The target is a DUF1492 domain-containing protein.

Target sequence: MTAKEYLKQARKLNTAINTKVEELHQLQLKASCVQSVAITERVMSSHDNSSNRTIDKIVDLQNEINAEVDKLVDLRAEIRAKIANVYNLTYISVLTNLYINCLTLEETAEKMDSDRRTVCRWHGQALQIFRKENKMV

Starting antibody Fv, numbered sequentially along each chain: VH: QVQLVQSGAEVKKPGASVKVSCKASGYTFNEYAYHWVRQAPGQGLEWIGEFFVGLDDANYNEKFKSKATMTVDTSTNTAYMELSSLRSEDTAVYYCASERLSDGTYYIAYWGQGTLVTVSS VL: DIQMTQSPSSLSASVGDRVTITCSASSSVKGVYWYQQKPGKAPKLLIYDTSKLLSGVPSRFSGSGSGTDYTFTISSLQPEDIATYYCQQDEGNAVTFGQGTKVEIK

Computed backbone of the complex, before any changes:
């Protein structure tokens, strides 16, 4: 695994979690909309099985999200420890902002009172040291 | 020994597009930048932009933001630059060049042979 | 963007002469690079970080300067030194080159 691939793991997992959170949000909206329709219209037959299946899927997706968030916390702690091996406050800040805090290059530049190109150059220097100090390719 | 070998000369009509390639060999991996520089006939060097391999992202000279698109294929160690909406004033030799970092100092160490792009009716 | 202005634009000198090229930046930079370009060839880096020669570059080439004013010197011009020379800066938002100095033999 390359240093670049390693550093991107937390960002990739964060993106996957956000996708599931959006899926959960859509399921919750669907469930709320069904309840609203049932309140305004008289319904003769039971729909408990249909509501139960939607609720079961919401609970299952919540459990998946919680498990993945726990993995993300552990992964970020591991990556943060390896970033610390760079031993340079500017380079640690660049890697942390990009790969732990998931900031854009523009956001990182603003936070570090710098410009986008300078952040890109710092990242190159930081990655070289990161690769060396953590014995990665 | 690092070598950058560019694709061959191109002749295009105004309004067309061209994609120039730059294959790196003798180098196992480059996490730094690839630069693109042009030189019109009888003129000086003009920086188009750089692609940061480690970030998979580019920084363009403002003049070229709407003209040039730079990419890299790390599986083949090949840098690309696409020029769109070609005009006669885009006639130039286009160079790729690779950056190195040594002892905290960046420098552009290796240059391709250049690719002549001619735009004429 | 930081503009780089070279002087002179061209010069003609005899073999063995000392040749001096200057480069002025529109704002302060931490250092410059010097390139040699022979006709029909890609540029070749000679000097980085103002004064550091790349491996294999003859010692007759040198660079100096600070702030906005930089100098490139060929201590004893040789026939193979016929070329156009460029300074370059690599700070701020963009890379910029000087307009070049063409060096010829009388």
């Amino acid at each position: 695994m390359t240093a670049k691939e390693y550093l991107k793991q937390a960002r990739k997992l964060n993106t996957a979690i956000n996708t599931k959170v959006e899926e959960l949000h859509q399921l919750q909206l669907k469930a709320s909309c069904v309840q609203s329709v049932a309140i305004t219209e008289r319904v003769m037959s039971s729909h408990d099985n249909s509501s139960n299946r939607t609720i079961d899927k919401i609970v299952d997706l919540q459990n998946e999200i919680n498990a993945e968030v726990d993995k993300l916390v552990d992964l970020r702690a591991e990556i943060r420890a390896k970033i610390a091996n760079v031993y340079n406050l500017t380079y640690i800040s660049v890697l942390t902002n990009l790969y732990i805090n998931c900031l854009t290059l523009e956001e990182t530049a603003e936070k570090m009172d710098s410009d986008r190109r300078t952040v890109c150059r710092w990242h190159g220097q930081a990655l070289q040291i990161f690769r060396k100090e953590n014995k990665m390719v | 020994q690092v070598q950058l070998v560019q694709s061959g000369a191109e002749v295009k009509k105004p309004g067309a597009s061209v994609k120039v390639s730059c294959k790196a060999s003798g180098y196992t991996f480059n996490e730094y930048a690839y630069h693109w520089v042009r030189q019109a006939p009888g003129q000086g060097l003009e920086w188009i932009g750089e692609f940061f391999v480690g970030l998979d992202d580019a920084n363009y000279n403002e003049k070229f933001k709407s003209k040039a698109t730079m990419t890299v294929d790390t599986s083949t160690n090949t840098a690309y630059m696409e020029l769109s909406s070609l005009r006669s004033e885009d006639t130039a030799v286009y160079y790729c060049a690779s950056e190195r970092l040594s002892d905290g100092t960046y420098y552009i160490a290796y240059w391709g042979q250049g690719t002549l792009v001619t735009v004429s009716s | 963007d930081i503009q780089m202005t070279q002087s002179p634009s061209s010069l003609s000198a005899s073999v063995g002469d000392r040749v001096t090229i200057t480069c002025s930046a529109s704002s302060s930079v931490k250092g410059v690079y010097w390139y040699q370009q022979k006709p029909g060839k890609a540029p070749k880096l000679l000097i980085y970080d103002t004064s550091k020669l790349l491996s294999g570059v003859p010692s007759r080439f040198s660079g100096s300067g600070s702030g906005t004013d930089y100098t490139f010197t060929i201590s004893s011009l040789q026939p193979e030194d016929i070329a156009t020379y460029y300074c370059q800066q690599d700070e701020g938002n963009a890379v910029t080159f000087g307009q070049g100095t063409k060096v010829e033999i009388k």

Nothing here has been tested at the bench; all structures and binding effects are model predictions.

The first step is H:G54Y + H:D57Q + H:L101Q (H: is the heavy chain, L: the light chain, and unprefixed residues are the target's). In CDR-H2, H:G54 grazes K4, Y99, H123 and L127, while H:D57 packs on L105 and forms a salt bridge with R116. In CDR-H3, H:L101 lies against Q125 and Q128. Predicted binding is far weaker than in the starting design, which stays. The tyrosine reaches K4 and L127, but the R116 bridge disappears and H:Q101 only brushes Q125. Lost charge pairing, lost packing or crowding at H:54 could each contribute.

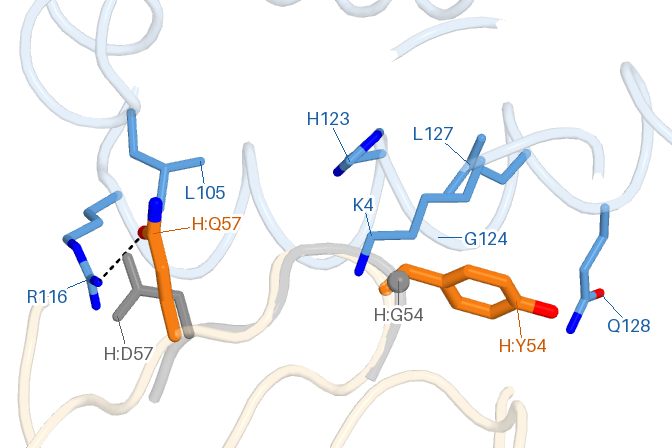
H:G54Y and H:D57Q near K4, R116 and L127, with old side chains gray, new ones orange and target residues blue. The close-ups each come from a single predicted structure, whose polar contacts are dashed; the text goes by what most predictions agree on, which may be fewer bonds.

Next is H:V53W + L:G92R. The original residues hydrogen-bond through their backbones, H:V53 to K4 and L:G92, in CDR-L3, to R117. The predicted call is worse, so neither is kept. The tryptophan preserves the K4 bond without adding packing, while L:R92 loses its bond and only skims D115 and R117. A positive charge beside R117 is a plausible liability.

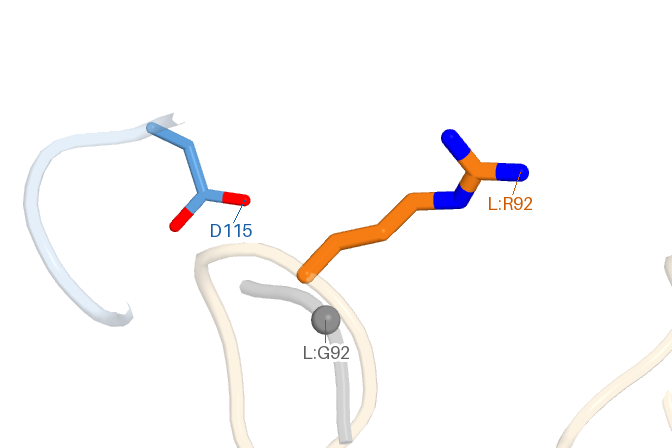
L:G92R with target D115.

H:A58E + H:Y106Q replaces an alanine whose backbone bonds to R116, and a CDR-H3 tyrosine that packs on R121 and Q125 and bonds to their backbones. With these substitutions, the modelled complex is much less stable, and both are dropped. Neither new residue makes more than glancing contact. The glutamate finds no salt bridge, and glutamine probably cannot replace the ring's broad packing surface.

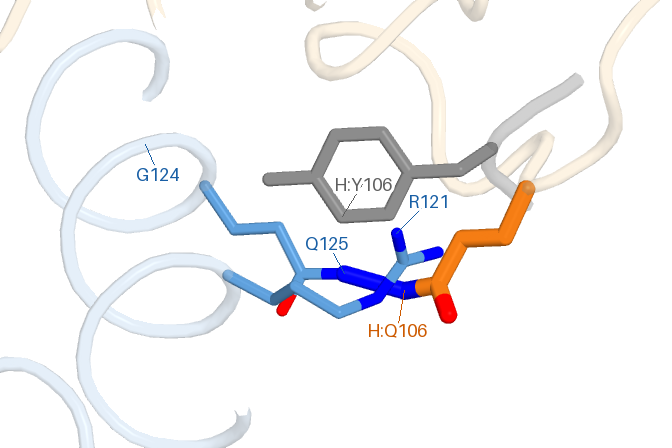
H:Y106Q beside R121, G124 and Q125.

H:E31Y + H:Y106F removes that same tyrosine's hydroxyl and replaces a CDR-H1 glutamate paired with R131. Checked in silico, it looks like an upgrade, and it becomes the best design so far. H:Y31 packs on K4, G124, L127 and R131, with a backbone bond to Q128. H:F106 packs on R121, W122 and Q125. Broader aromatic packing seems to outweigh the lost polar bonds and some lost CDR-H2 contacts, though the credit cannot be divided between the substitutions.

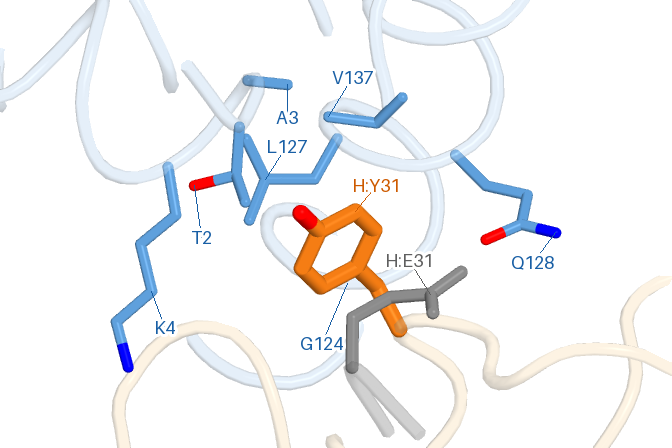
H:E31Y near K4, G124, L127 and Q128.

Then comes H:L55K + H:E99D. H:L55 in CDR-H2 nestles against L105, C120 and H123, and H:E99 in CDR-H3 forms a salt bridge with R121. This variant is predicted to bind far more weakly than the best design so far and is discarded. No reliable pose emerges, so any explanation is tentative: lysine brings charge to a largely nonpolar patch, and aspartate may be too short for R121.

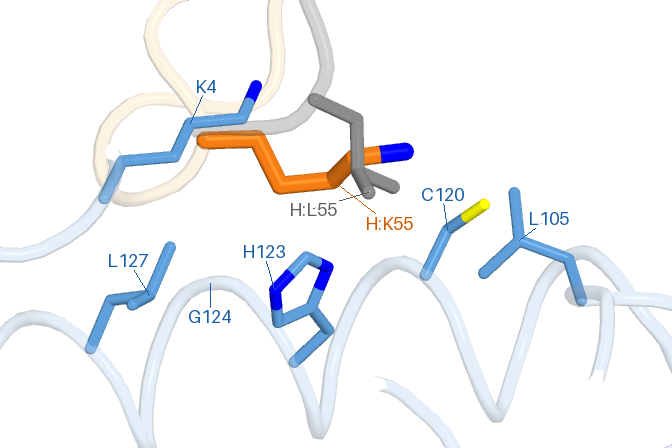
H:L55K near L105, C120 and H123.

H:F52Y + H:G54S alters the CDR-H2 ring resting on C120 and R121, plus the glycine near K4, H123 and L127. The computed verdict is about even, and the pair is not adopted. H:Y52 packs as before, while H:S54 hydrogen-bonds to K4, H123 and the G124 backbone. Serine evidently can fit, but its bonds may only repay the cost of displacing water. H:Y31 also loses its packing on K4.

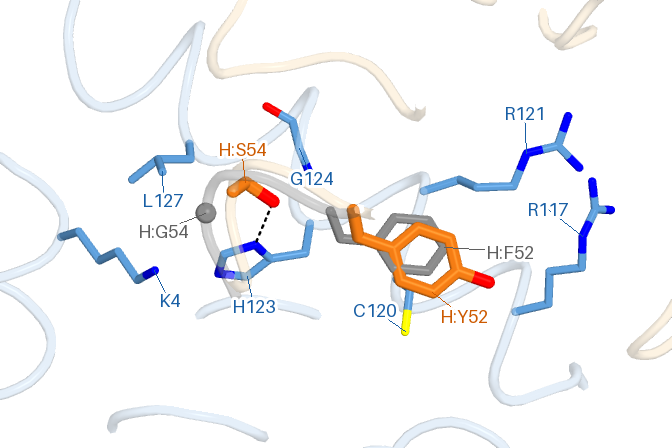
H:G54S and H:F52Y near K4, C120, R121 and H123.

In H:F29L + L:D90N, the CDR-H1 phenylalanine has a backbone bond to R131, and the CDR-L3 aspartate has a backbone bond to R117 and a salt bridge with R121. The complex is expected to be about as stable as before, so the design is unchanged. H:L29 makes no lasting contact, and L:N90 gives up the bridge for an added hydrogen bond to R117. Elsewhere, H:D56 pairs with K4 and K8, so gains and losses may cancel.

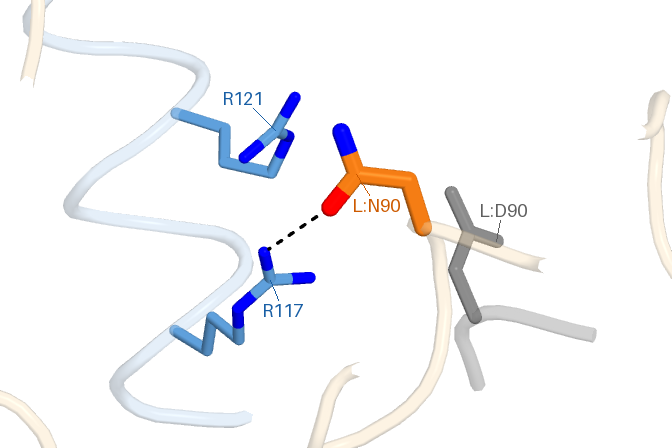
L:D90N beside R117 and R121.

H:V53P + L:D90N + L:A94S combines that same aspartate change with replacing a valine that now only grazes K4 and a CDR-L3 alanine with no consistent contact. The model sees an improvement, and all three join the best design so far. H:P53 makes a backbone bond to K4, L:N90 bonds to R117 and R121, and L:S94 brushes R117. H:D56 again pairs with K4 and K8. Proline may steady CDR-H2, but that pairing also appeared without it, and no substitution is isolated.

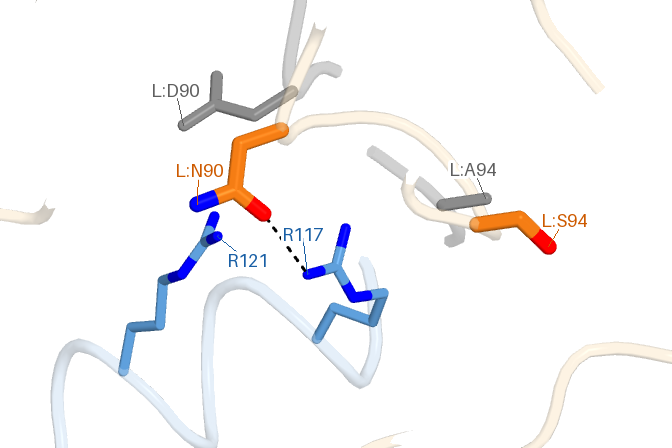
L:D90N and L:A94S near R117 and R121.

The next step is H:T28F + H:E50N + H:G54S. H:T28 in CDR-H1 skims R131, H:E50 in CDR-H2 forms a salt bridge with R117, and H:G54 lies close to H123 and L127. Predicted binding falls far below the best design so far, and the set is rejected. The pose is too uncertain to read contacts from. Since H:G54S was tolerated alongside H:F52Y, the lost charge at H:50 or the new ring at H:28 is more suspect.

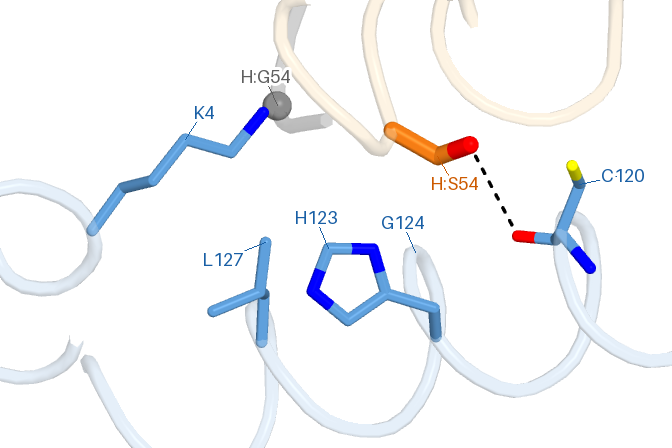
H:G54S near K4, H123, G124 and L127.

H:Y31E + H:E50W + H:G54L changes the same glutamate and glycine, and reverts the tyrosine that now packs on L127, Q128 and R131 and bonds to the V137 backbone. The predicted call is much worse, and nothing carries forward. Again there is no trustworthy pose. Giving up ring packing and the R117 charge partner while filling the glycine's space offers several possible causes.

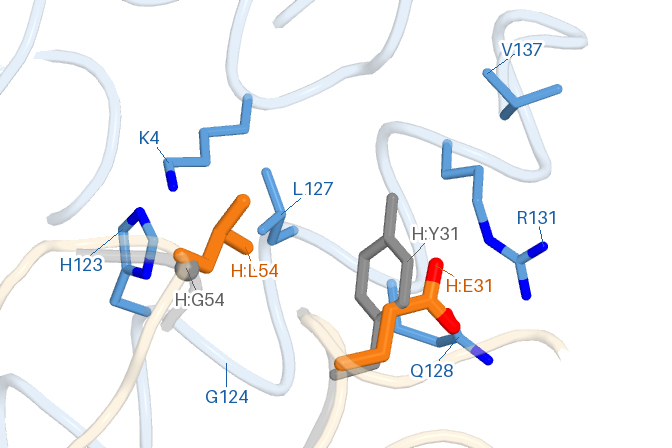
H:Y31E and H:G54L near H123, L127 and R131, with the variant laid onto the earlier design's pose.

H:E50D + H:D57F + L:N90Y addresses the arginine cluster, where H:E50 pairs with R117, H:D57 pairs with R116, and L:N90 bonds to R117 and R121. The modelled complex is less stable, so these are left out. H:D50 keeps its bridge, but H:F57 merely packs on L105 and R116. L:Y90 packs on R121 and retains a backbone bond to R117. These arginines seem to prefer polar partners to rings at H:57 and L:90.

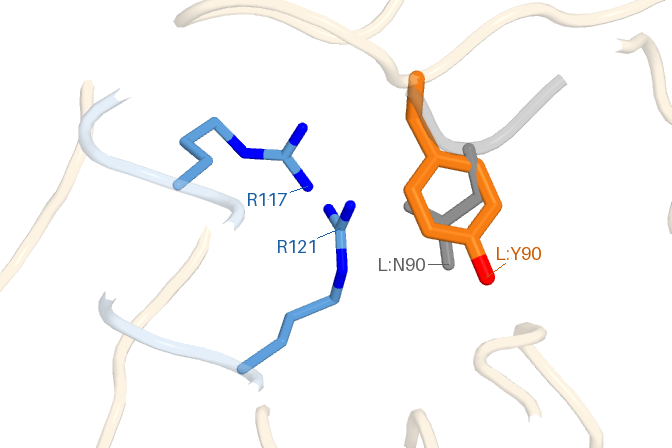
L:N90Y beside R117 and R121.

H:L55T + L:N90Y replaces that hydrogen-bonding asparagine along with the leucine on L105, C120 and H123. Computationally it looks like a major downgrade, and it is set aside. Threonine touches the same residues, probably filling the patch less well. L:Y90 packs on R121 without hydrogen bonds, and H:D56 loses K8. New CDR-H3 contacts with Y91, Q125 and I129 apparently do not compensate.

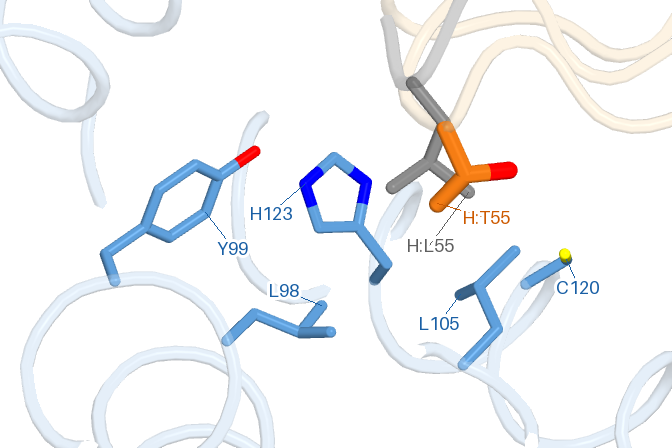
H:L55T near L105, C120 and H123.

H:S102G + L:E91G trims a CDR-H3 serine with no stable contact and a CDR-L3 glutamate that only brushes R117. Binding is predicted to be about as strong as in the best design so far, which is retained. H:G102 grazes Q125 and Q128, and L:G91 stays near R117. Both side chains seem to contribute little.

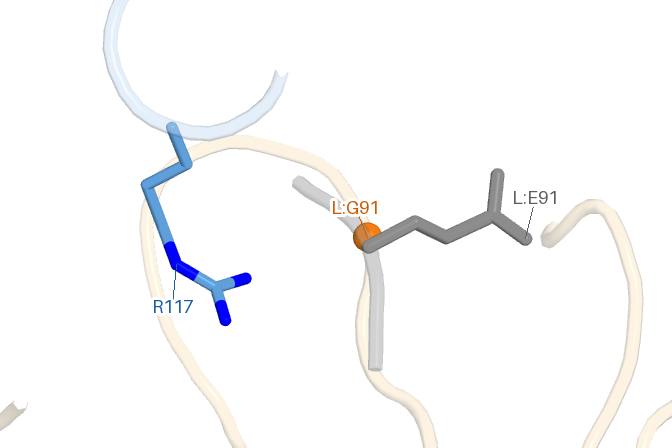
L:E91G beside R117.

In H:G54Y + H:N59W, aromatics replace the glycine near H123 and L127 and a CDR-H2 asparagine that bonds to R116 and packs on R117. The computed verdict is far worse, and both are dropped. H:Y54 packs on G124 and L127 and bonds to K4 and the C120 backbone, while H:W59 packs on both arginines but loses the hydrogen bond. Meanwhile H:Y31 loses L127, and H:P53 and H:D56 lose K4. The added bulk may be displacing useful neighbors.

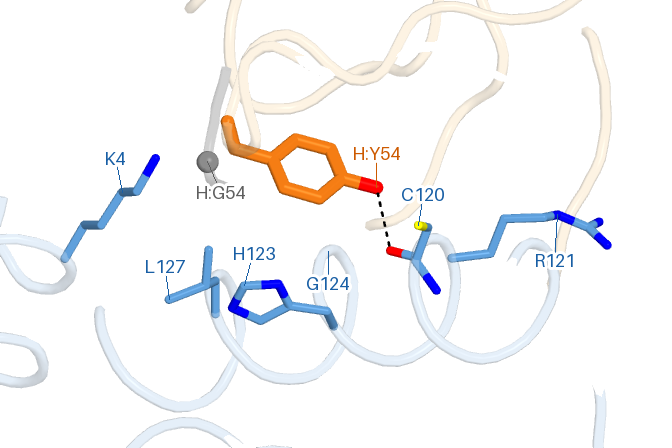
H:G54Y near K4, C120, G124 and L127.

H:Y31R + H:L55I + H:F106L alters the tyrosine on L127, Q128 and R131, the leucine on L105, C120 and H123, and the phenylalanine on R121 and Q125. The complex is expected to be far less stable, so the set is discarded. With no dependable pose, contacts cannot explain this. Losing both rings, placing arginine near R131 and moving the leucine's branch point could each hurt.

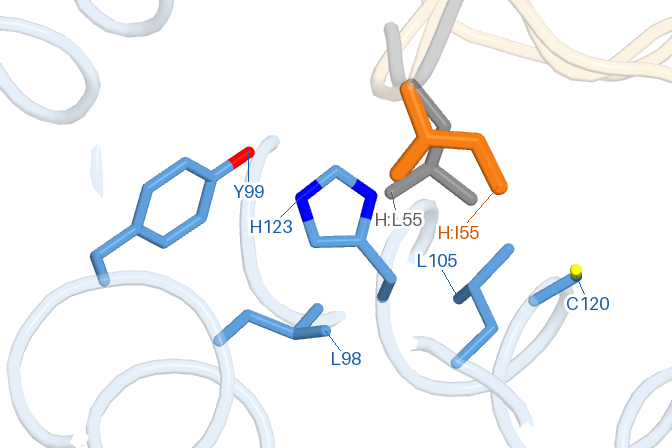
H:L55I near L105, C120 and H123.

H:F52Y + H:L55S + L:N90D changes the ring on C120 and R121, that same leucine, and the asparagine bonded to R117 and R121. In silico it looks like a downgrade and is not kept. H:Y52 packs as before, and L:D90 forms salt bridges with both arginines. H:S55 makes a backbone bond to K4 and still touches H123, but leaves L105 and C120, while H:Y31 loses L127 and R131. Lost packing probably outweighs the added charge pairing.

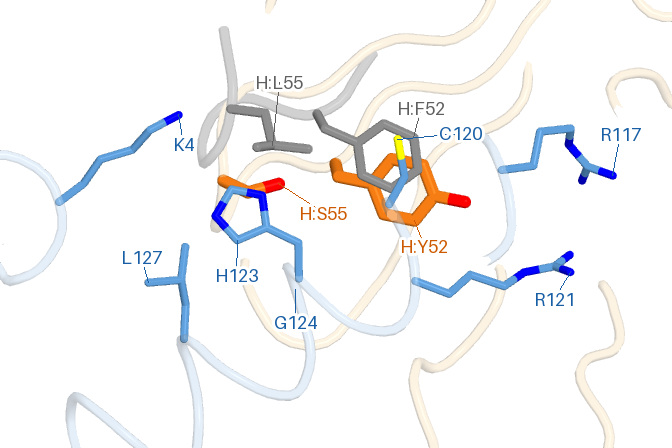
H:L55S and H:F52Y near K4, C120, R121 and H123.

The best design overall carries H:E31Y + H:V53P + H:Y106F + L:D90N + L:A94S. It has a confidently modelled interface and is predicted to bind better than the starting design.

Its sequence: VH: QVQLVQSGAEVKKPGASVKVSCKASGYTFNYYAYHWVRQAPGQGLEWIGEFFPGLDDANYNEKFKSKATMTVDTSTNTAYMELSSLRSEDTAVYYCASERLSDGTFYIAYWGQGTLVTVSS VL: DIQMTQSPSSLSASVGDRVTITCSASSSVKGVYWYQQKPGKAPKLLIYDTSKLLSGVPSRFSGSGSGTDYTFTISSLQPEDIATYYCQQNEGNSVTFGQGTKVEIK

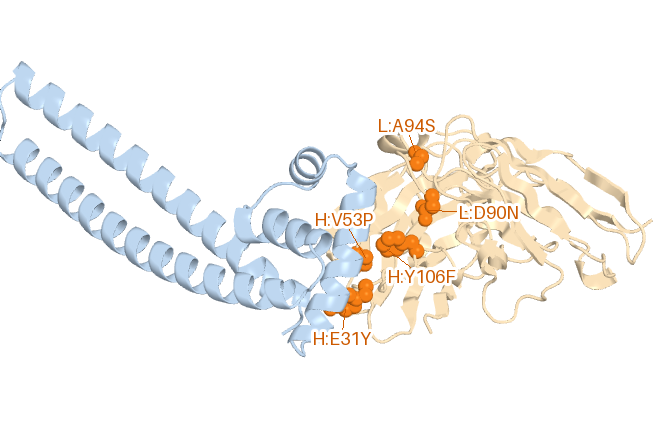
The whole final complex, with the target pale blue, the binder pale orange and side chains that differ from the start as orange spheres.

Since substitutions always came in groups, preferences at single positions are inferences. For packing, the predictions favor tyrosine at H:31 against L127, Q128 and R131, and aromatic rings at H:52 on C120 and R121 and at H:106 on R121 and Q125. They favor leucine at H:55 on L105, C120 and H123; every variant replacing it scored as a predicted loss.

Around that core, the target's basic residues call for well-placed acids: H:E50 for R117, H:D57 for R116, H:E99 for R121 and H:D56 for K4 and K8. Asparagines at H:59 and L:90 supply hydrogen bonds to the arginines, and proline suits H:53 beside K4.

The predictions argue against anything larger than serine at H:54, rings in place of the arginines' polar partners, and new positive charges at the interface. Extra contacts are a poor guide on their own: a larger side chain can touch more of this target while its neighbors lose their hold.